Researcher: The target is a PPOX class F420-dependent oxidoreductase from Nitrososphaerota.

Target sequence: MSIKLPEKICKLIDDKNLAHFATLKKDGSPHVAPVWIDRDGDTILINTTSSRLKYKNVQNDKRVSLSIADYKDPYTWASIIGEVVELSSVDAETHIDKMSQKYLGIPKFPWKNPTESRKMIKIIPIIAKHS

Starting minibinder sequence: NEEDERAKAGKTPAEKAQNEGLFQFYVRGFRKVKASGNLKYLEGLYIVVMAQAQDVPSAKAARKLNESLPVMAVAIEELRRRLAQ

Predicted structure:
């Protein structure tokens, strides 16, 4: 069952902190990579492309986790256990521009590879903890 | 094992061409941005390549992207020094 994100975790997500996104490979072993993170209410949003390992992993296994540390104070952190509930392309191109503005200060993401399909991973939080 | 699956994923002629094209796309992008002197875009591309290197399915492509990062870092540092003058 989805929880409401604590306000402190919302603030960590809303600021330009990198998140470390853990997914499960087909053999059950972990994979982790840095990601840009966003939210829509309590739903967590990760933007990627269809060719990336994190996307392939969540197509097979929807169990995920995230670690976020404040970039100014790494001892302020959050840990989120989540479940992927949607994989969509519909708003993904507009969303990467939003992320480019948030993290880079660049209004339109300048490195869109036309051979790749942009995707949104939507995640509901199951357990969330913070420092 | 995931490294074996990544190697297999990059072995067909079509997959090898796609992986090489992705690497060349970022290398060409880096060269263009470096020539433009736009520090913000160069720093942004470094971040994108770093994240991609951890997440591409081809071990060969990942290795090539990782090997490019020190070269990009030097270029970024040089540009920062020039702009600070």

Modeller: Every structure and every shift in binding described here is predicted, not measured.

Researcher: The first round makes E2I in the binder's first helix and L22H in its second. What happens?

Modeller: The predicted effect is neutral, so the starting design remains the parent sequence, the one the next change is made on. Binder E2 rests against target K25, whereas isoleucine finds no lasting partner. Binder L22 only grazes target R52, N113 and E116, and histidine there hydrogen bonds to R52 and E116. The gains and losses may cancel, or the new bonds may be worth little more than bonds to water.

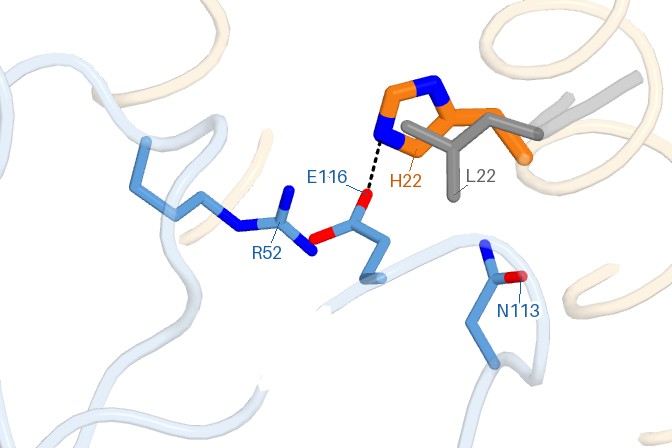
L22H beside target R52, N113 and E116, with the old side chain gray, the new one orange and the target's residues blue. These views use one predicted model apiece and draw its polar contacts as dashes; some don't hold up in repeat predictions, and the text doesn't count them.

Researcher: What about D55N, in the binder's third helix?

Modeller: Its predicted effect is negative, and the change is dropped. Binder D55 forms a salt bridge with target K54 and hydrogen bonds to the backbone of target L53 and K54. The variant cannot be placed reliably on the target, so its contacts are unknown. Asparagine keeps roughly the shape of aspartate but loses the charge, which suggests that the carboxylate matters.

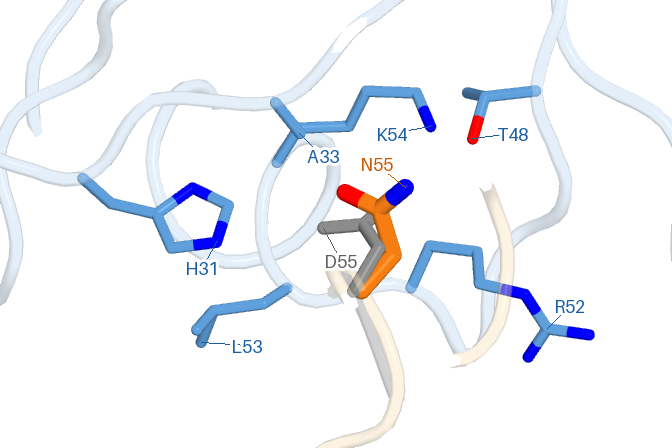
D55N overlaid on the parent's pose, near target H31, R52, L53 and K54.

Researcher: And D55M together with P57Q, in the loop after that helix?

Modeller: The pair has a negative predicted effect and is not kept. Methionine cannot make the aspartate's salt bridge or side-chain hydrogen bonds, and glutamine replaces a rigid proline that leans on target K56. No dependable binding arrangement emerges. Losing the carboxylate could be enough to explain this, and the proline's share is unresolved.

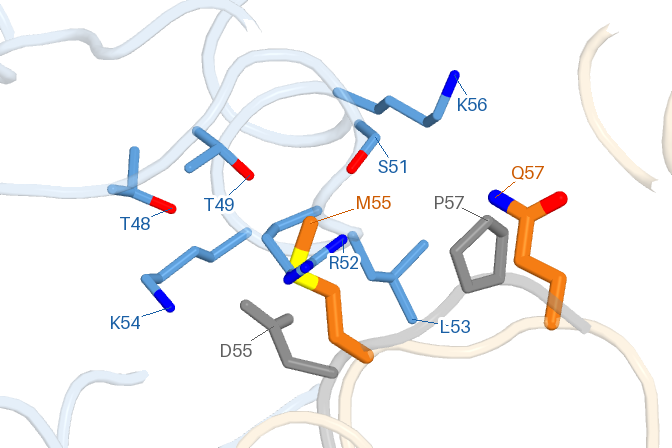
D55M and P57Q overlaid on the parent's pose, near target R52, L53, K54 and K56.

Researcher: How does G44E, in the third helix, fare?

Modeller: The prediction is negative, so glycine stays. Binder G44 lies just within reach of target L104 and W111. The glutamate variant has no trustworthy placement, but a plausible reading is that a larger, charged side chain fits poorly beside those hydrophobic residues.

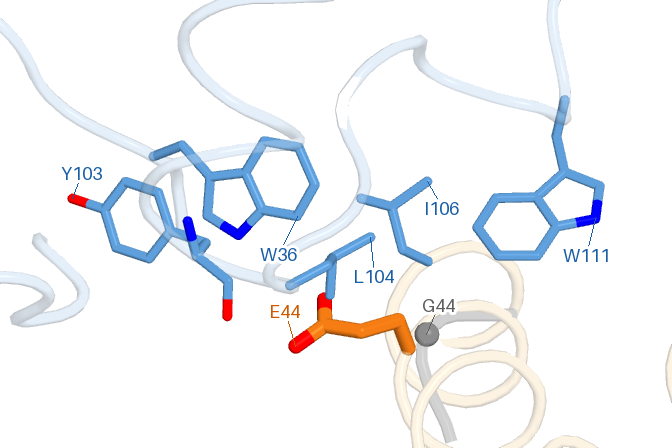
G44E overlaid on the parent's pose, among target W36, Y103, L104, I106 and W111.

Researcher: What does G29Q do in the second helix?

Modeller: The predicted effect is strongly positive, and this variant becomes the parent sequence. Glycine has no consistent contact with the target, while glutamine reaches target W111, which binder F25, Y41, L45 and V48 already touch. Elsewhere, binder D55 gains a hydrogen bond to target H31. Glutamine probably helps enclose the tryptophan, and replacing a flexible glycine may also steady the helix.

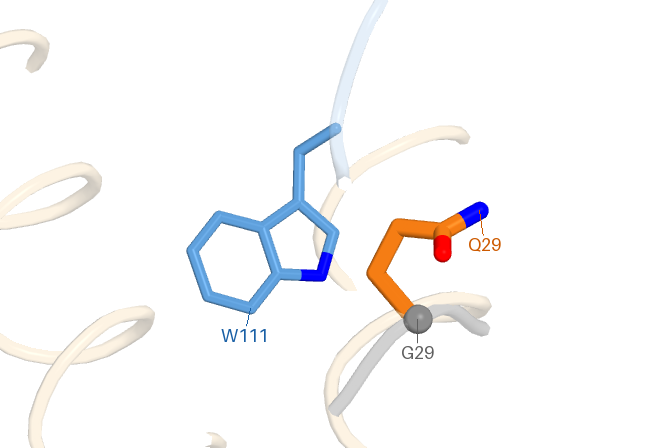
G29Q beside target W111.

Researcher: Next come N1W at the binder's amino terminus and Y41F in the third helix. What is the result?

Modeller: Together they have a negative predicted effect, and neither is carried forward. Binder position 1 has no stable target contact with either side chain. At 41, phenylalanine lies against target I106, P110 and W111 just as tyrosine does. The contacts do not explain the loss, and it cannot be assigned to either change.

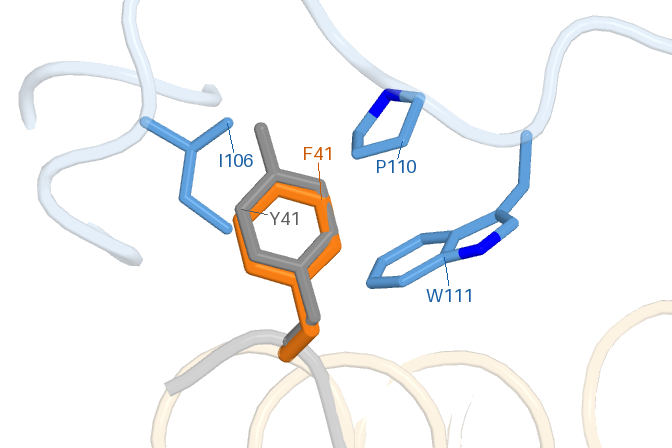
Y41F beside target I106, P110 and W111.

Researcher: What if Q52F is combined with D55N, both in the third helix?

Modeller: That is strongly negative in the prediction, and the parent sequence stands. Binder Q52 lies along target R52 and hydrogen bonds to it, a bond the phenylalanine side chain cannot supply. Asparagine at 55 also removes the charge that pairs with target K54. The variant's placement is uncertain, but weakening two neighbouring polar attachments is a likely cause.

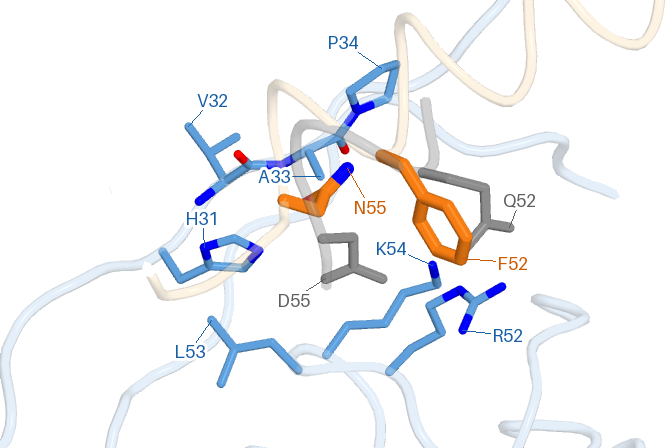
Q52F and D55N overlaid on the parent's pose, near target H31, R52, L53 and K54.

Researcher: How about K40I and Q54P, toward opposite ends of the third helix?

Modeller: A large negative effect is predicted, so both are discarded. In the parent sequence, binder K40 touches target I106 and binder Q54 touches target P34. There is no reliable complex to show what the replacements do. Proline lacks the backbone hydrogen that helical bonding uses and could distort the stretch next to binder D55, though K40I may contribute too.

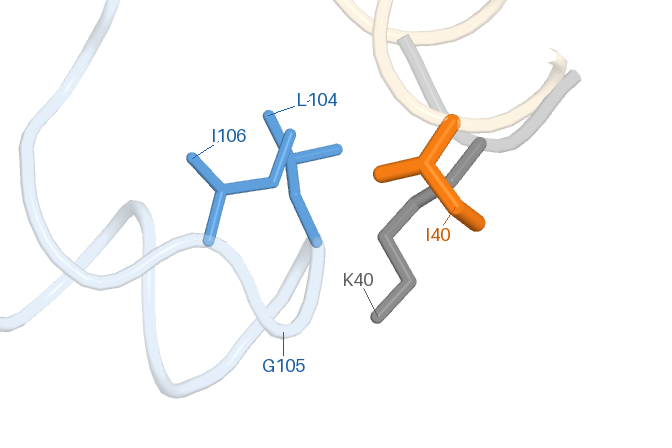
K40I overlaid on the parent's pose, near target L104, G105 and I106.

Researcher: The next round pairs Y41L with P57E. Where does that lead?

Modeller: To a negative predicted effect, leaving the parent sequence as it is. Leucine at 41 still meets target P110 and W111 but loses the tyrosine's contact with I106. Proline at 57 sits against target K56, whereas glutamate only brushes target L53 and K56 and forms no salt bridge despite its complementary charge. Either loss of packing could be responsible.

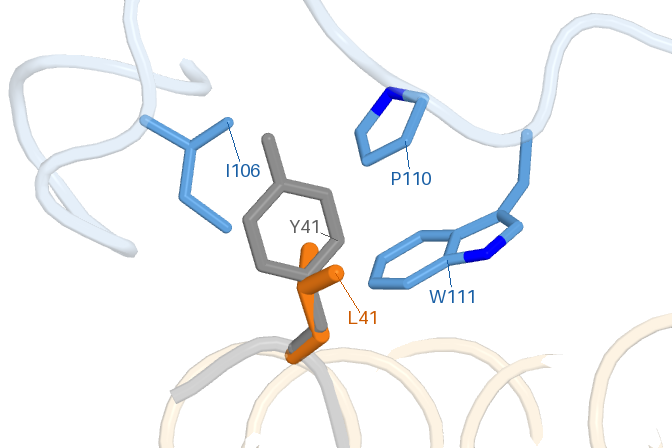
Y41L beside target I106, P110 and W111.

Researcher: And L45A with Q52R, both in the third helix?

Modeller: The predicted effect is negative and large, and the pair is rejected. Alanine at 45 still touches target W111, but offers less surface than leucine. Arginine at 52 gains a hydrogen bond to target S51 and a salt bridge with target E116, yet it gives up the hydrogen bond to target R52 and brings a like charge close to it. Binder D55 picks up a salt bridge with target R52 but loses its bond to H31, while binder K40 and Y41 lose contact with target I106 and W111 respectively. The new polar links apparently fail to make up for poorer packing, repulsion or both.

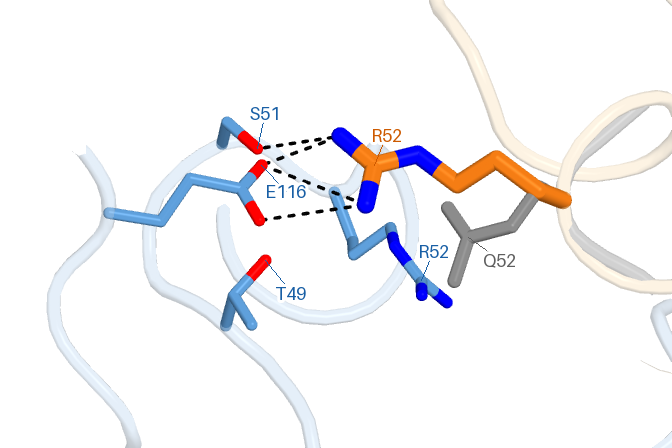
Q52R among target T49, S51, R52 and E116.

Researcher: What does L45S do on its own?

Modeller: It has a strongly negative predicted effect, so leucine is retained. A small polar side chain replaces a hydrophobic one that presses on target W111, and the binder no longer settles into a credible position. As a single change, this points to binder L45 as an important residue, probably for covering the tryptophan. That also fits the round with alanine there.

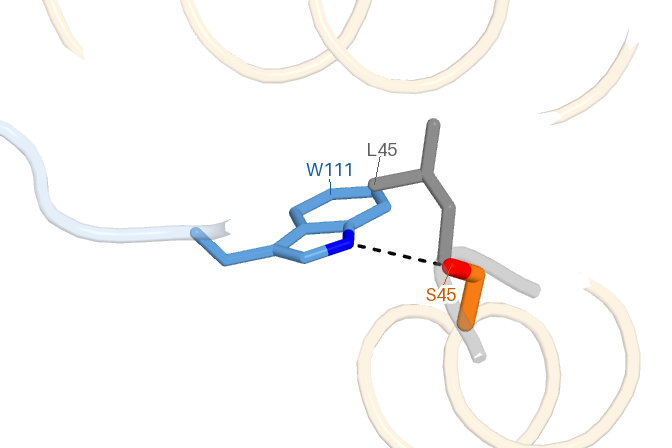
L45S beside target W111.

Researcher: What comes of Q52N with D55T?

Modeller: The prediction is strongly negative, and neither is adopted. Both replacements are polar, but asparagine has less reach than the glutamine that bonds to target R52, and threonine lacks the charge that pairs with target K54. With no dependable structure for the variant, I can only infer that polarity alone is not enough for this patch.

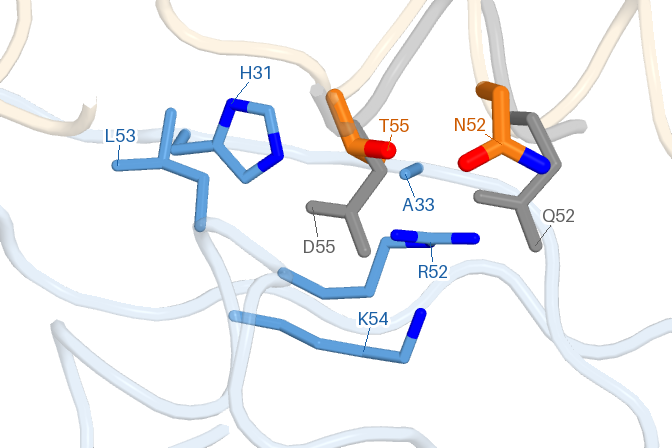
Q52N and D55T overlaid on the parent's pose, near target H31, R52, L53 and K54.

Researcher: Now take A51L in the third helix and S68L in the fourth. How do they do?

Modeller: Their predicted effect is positive, and both join Q29 in the parent sequence. Alanine at 51 scarcely reaches target P34, while leucine fits against both P34 and W36. Binder I47 also gains contact with target L104. Binder position 68 has no persistent target contact before or after. Better coverage of the nonpolar proline and tryptophan rings is the more visible explanation, but an indirect contribution from S68L cannot be excluded.

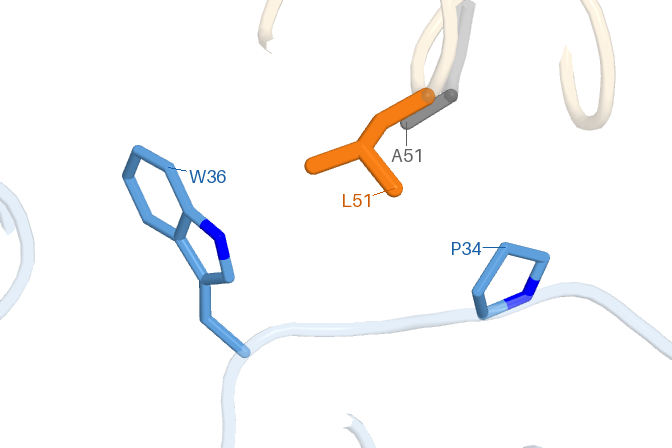
A51L beside target P34 and W36.

Researcher: What about K11L, in the loop between the first two helices?

Modeller: The predicted effect is negligible, and lysine stays. Binder K11 has no regular partner on the target, whereas leucine touches target K56. Meanwhile binder P57 shifts its contact from target K56 to R52. This looks like an exchange of contacts with little net value.

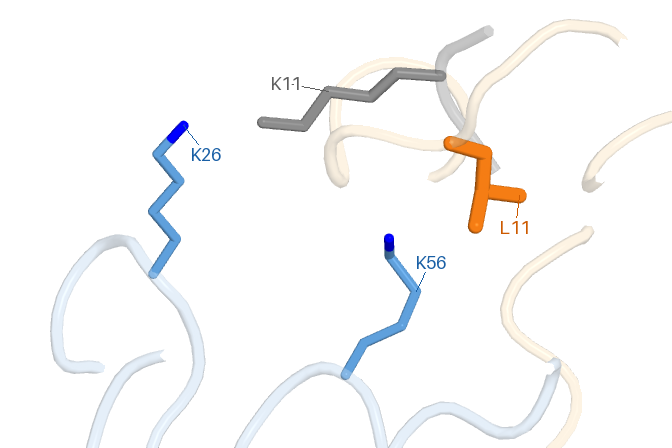
K11L with target K26 and K56.

Researcher: What happens with Q29G and L51A, which restore two starting residues?

Modeller: The effect is predicted to be negative, so the parent sequence keeps Q29 and L51. Glycine loses the contact with target W111, and alanine leaves target W36 and only skims P34. Binder V33 also comes away from target W111, and binder I47 from target L104. This supports the value of packing around the two tryptophans, although the round does not separate the two changes.

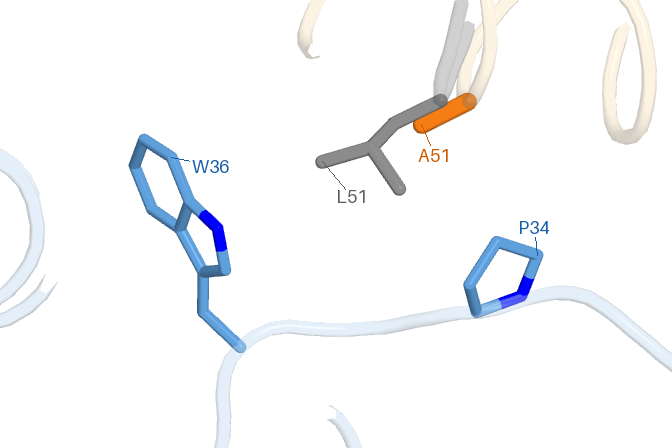
L51A beside target P34 and W36.

Researcher: And Y41L paired with P57D?

Modeller: That comes out neutral in the prediction, and the parent sequence is unchanged. Leucine at 41 holds on to target I106 and W111 but loses P110. Aspartate at 57 keeps the proline's contact with target L53 and replaces its packing against K56 with a salt bridge. That bridge, absent with glutamate earlier, may offset a cost at 41. The two rounds have different parent sequences, however, so they are not a clean comparison of the acids.

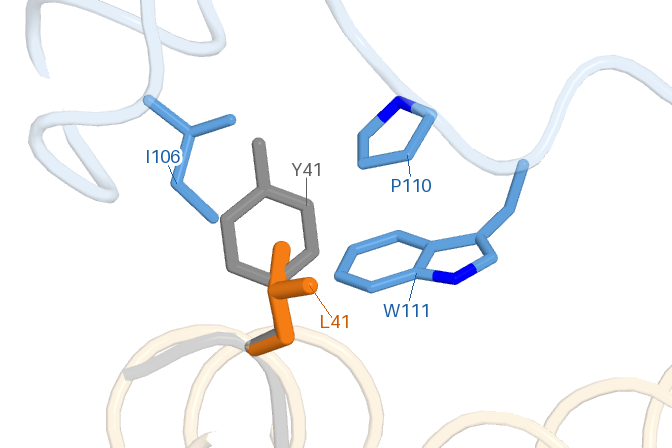
Y41L with target I106, P110 and W111.

Researcher: What does L22A do in the second helix?

Modeller: Essentially no effect is predicted, and the change is not taken up. Leucine only grazes target R52, N113 and E116, and alanine remains in faint contact with the latter two. Along with the earlier histidine variant, this suggests that binder position 22 contributes little.

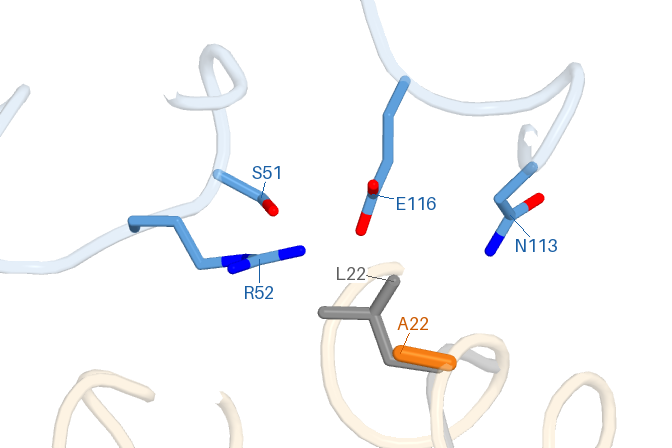
L22A near target S51, R52, N113 and E116.

Researcher: Which design ranks highest overall?

Modeller: The one carrying G29Q, A51L and S68L. Relative to the start, the predicted effect is strongly positive, and its interface is modelled with confidence.

Its sequence is: NEEDERAKAGKTPAEKAQNEGLFQFYVRQFRKVKASGNLKYLEGLYIVVMLQAQDVPSAKAARKLNELLPVMAVAIEELRRRLAQ

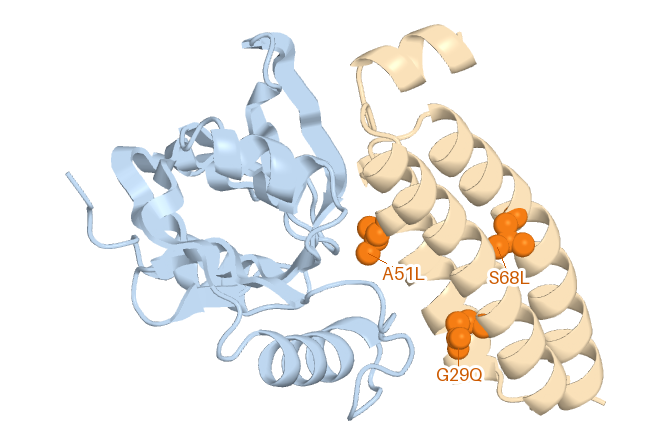
The whole final complex, with the target pale blue, the binder pale orange and the side chains changed by G29Q, A51L and S68L as orange spheres.

Researcher: So what does this target want from a binder?

Modeller: The predictions favor close packing around target W111, supplied by binder F25, Q29 and V33 from the second helix and Y41, L45 and V48 from the third. The clearest evidence is for a side chain at 29 that reaches the ring, as glutamine does, and a sizeable hydrophobic one at 45. Leucine at binder 51, covering target P34 and W36, also appears favored, though it is never changed alone.

At target R52 to K54, they favor specific polar partners: aspartate at binder 55, for the salt bridge and backbone hydrogen bonding, and probably glutamine at binder 52, which is only changed alongside other positions. Binder 11 and 22 look tolerant, and extra contacts there come with no predicted gain.

On the binder, the predictions argue against removing the charge at 55, putting a small residue at 45 or placing glutamate at 44. Less certainly, because the evidence comes from paired changes, they also disfavor proline at 54 and a positive charge at 52 facing the target's arginine.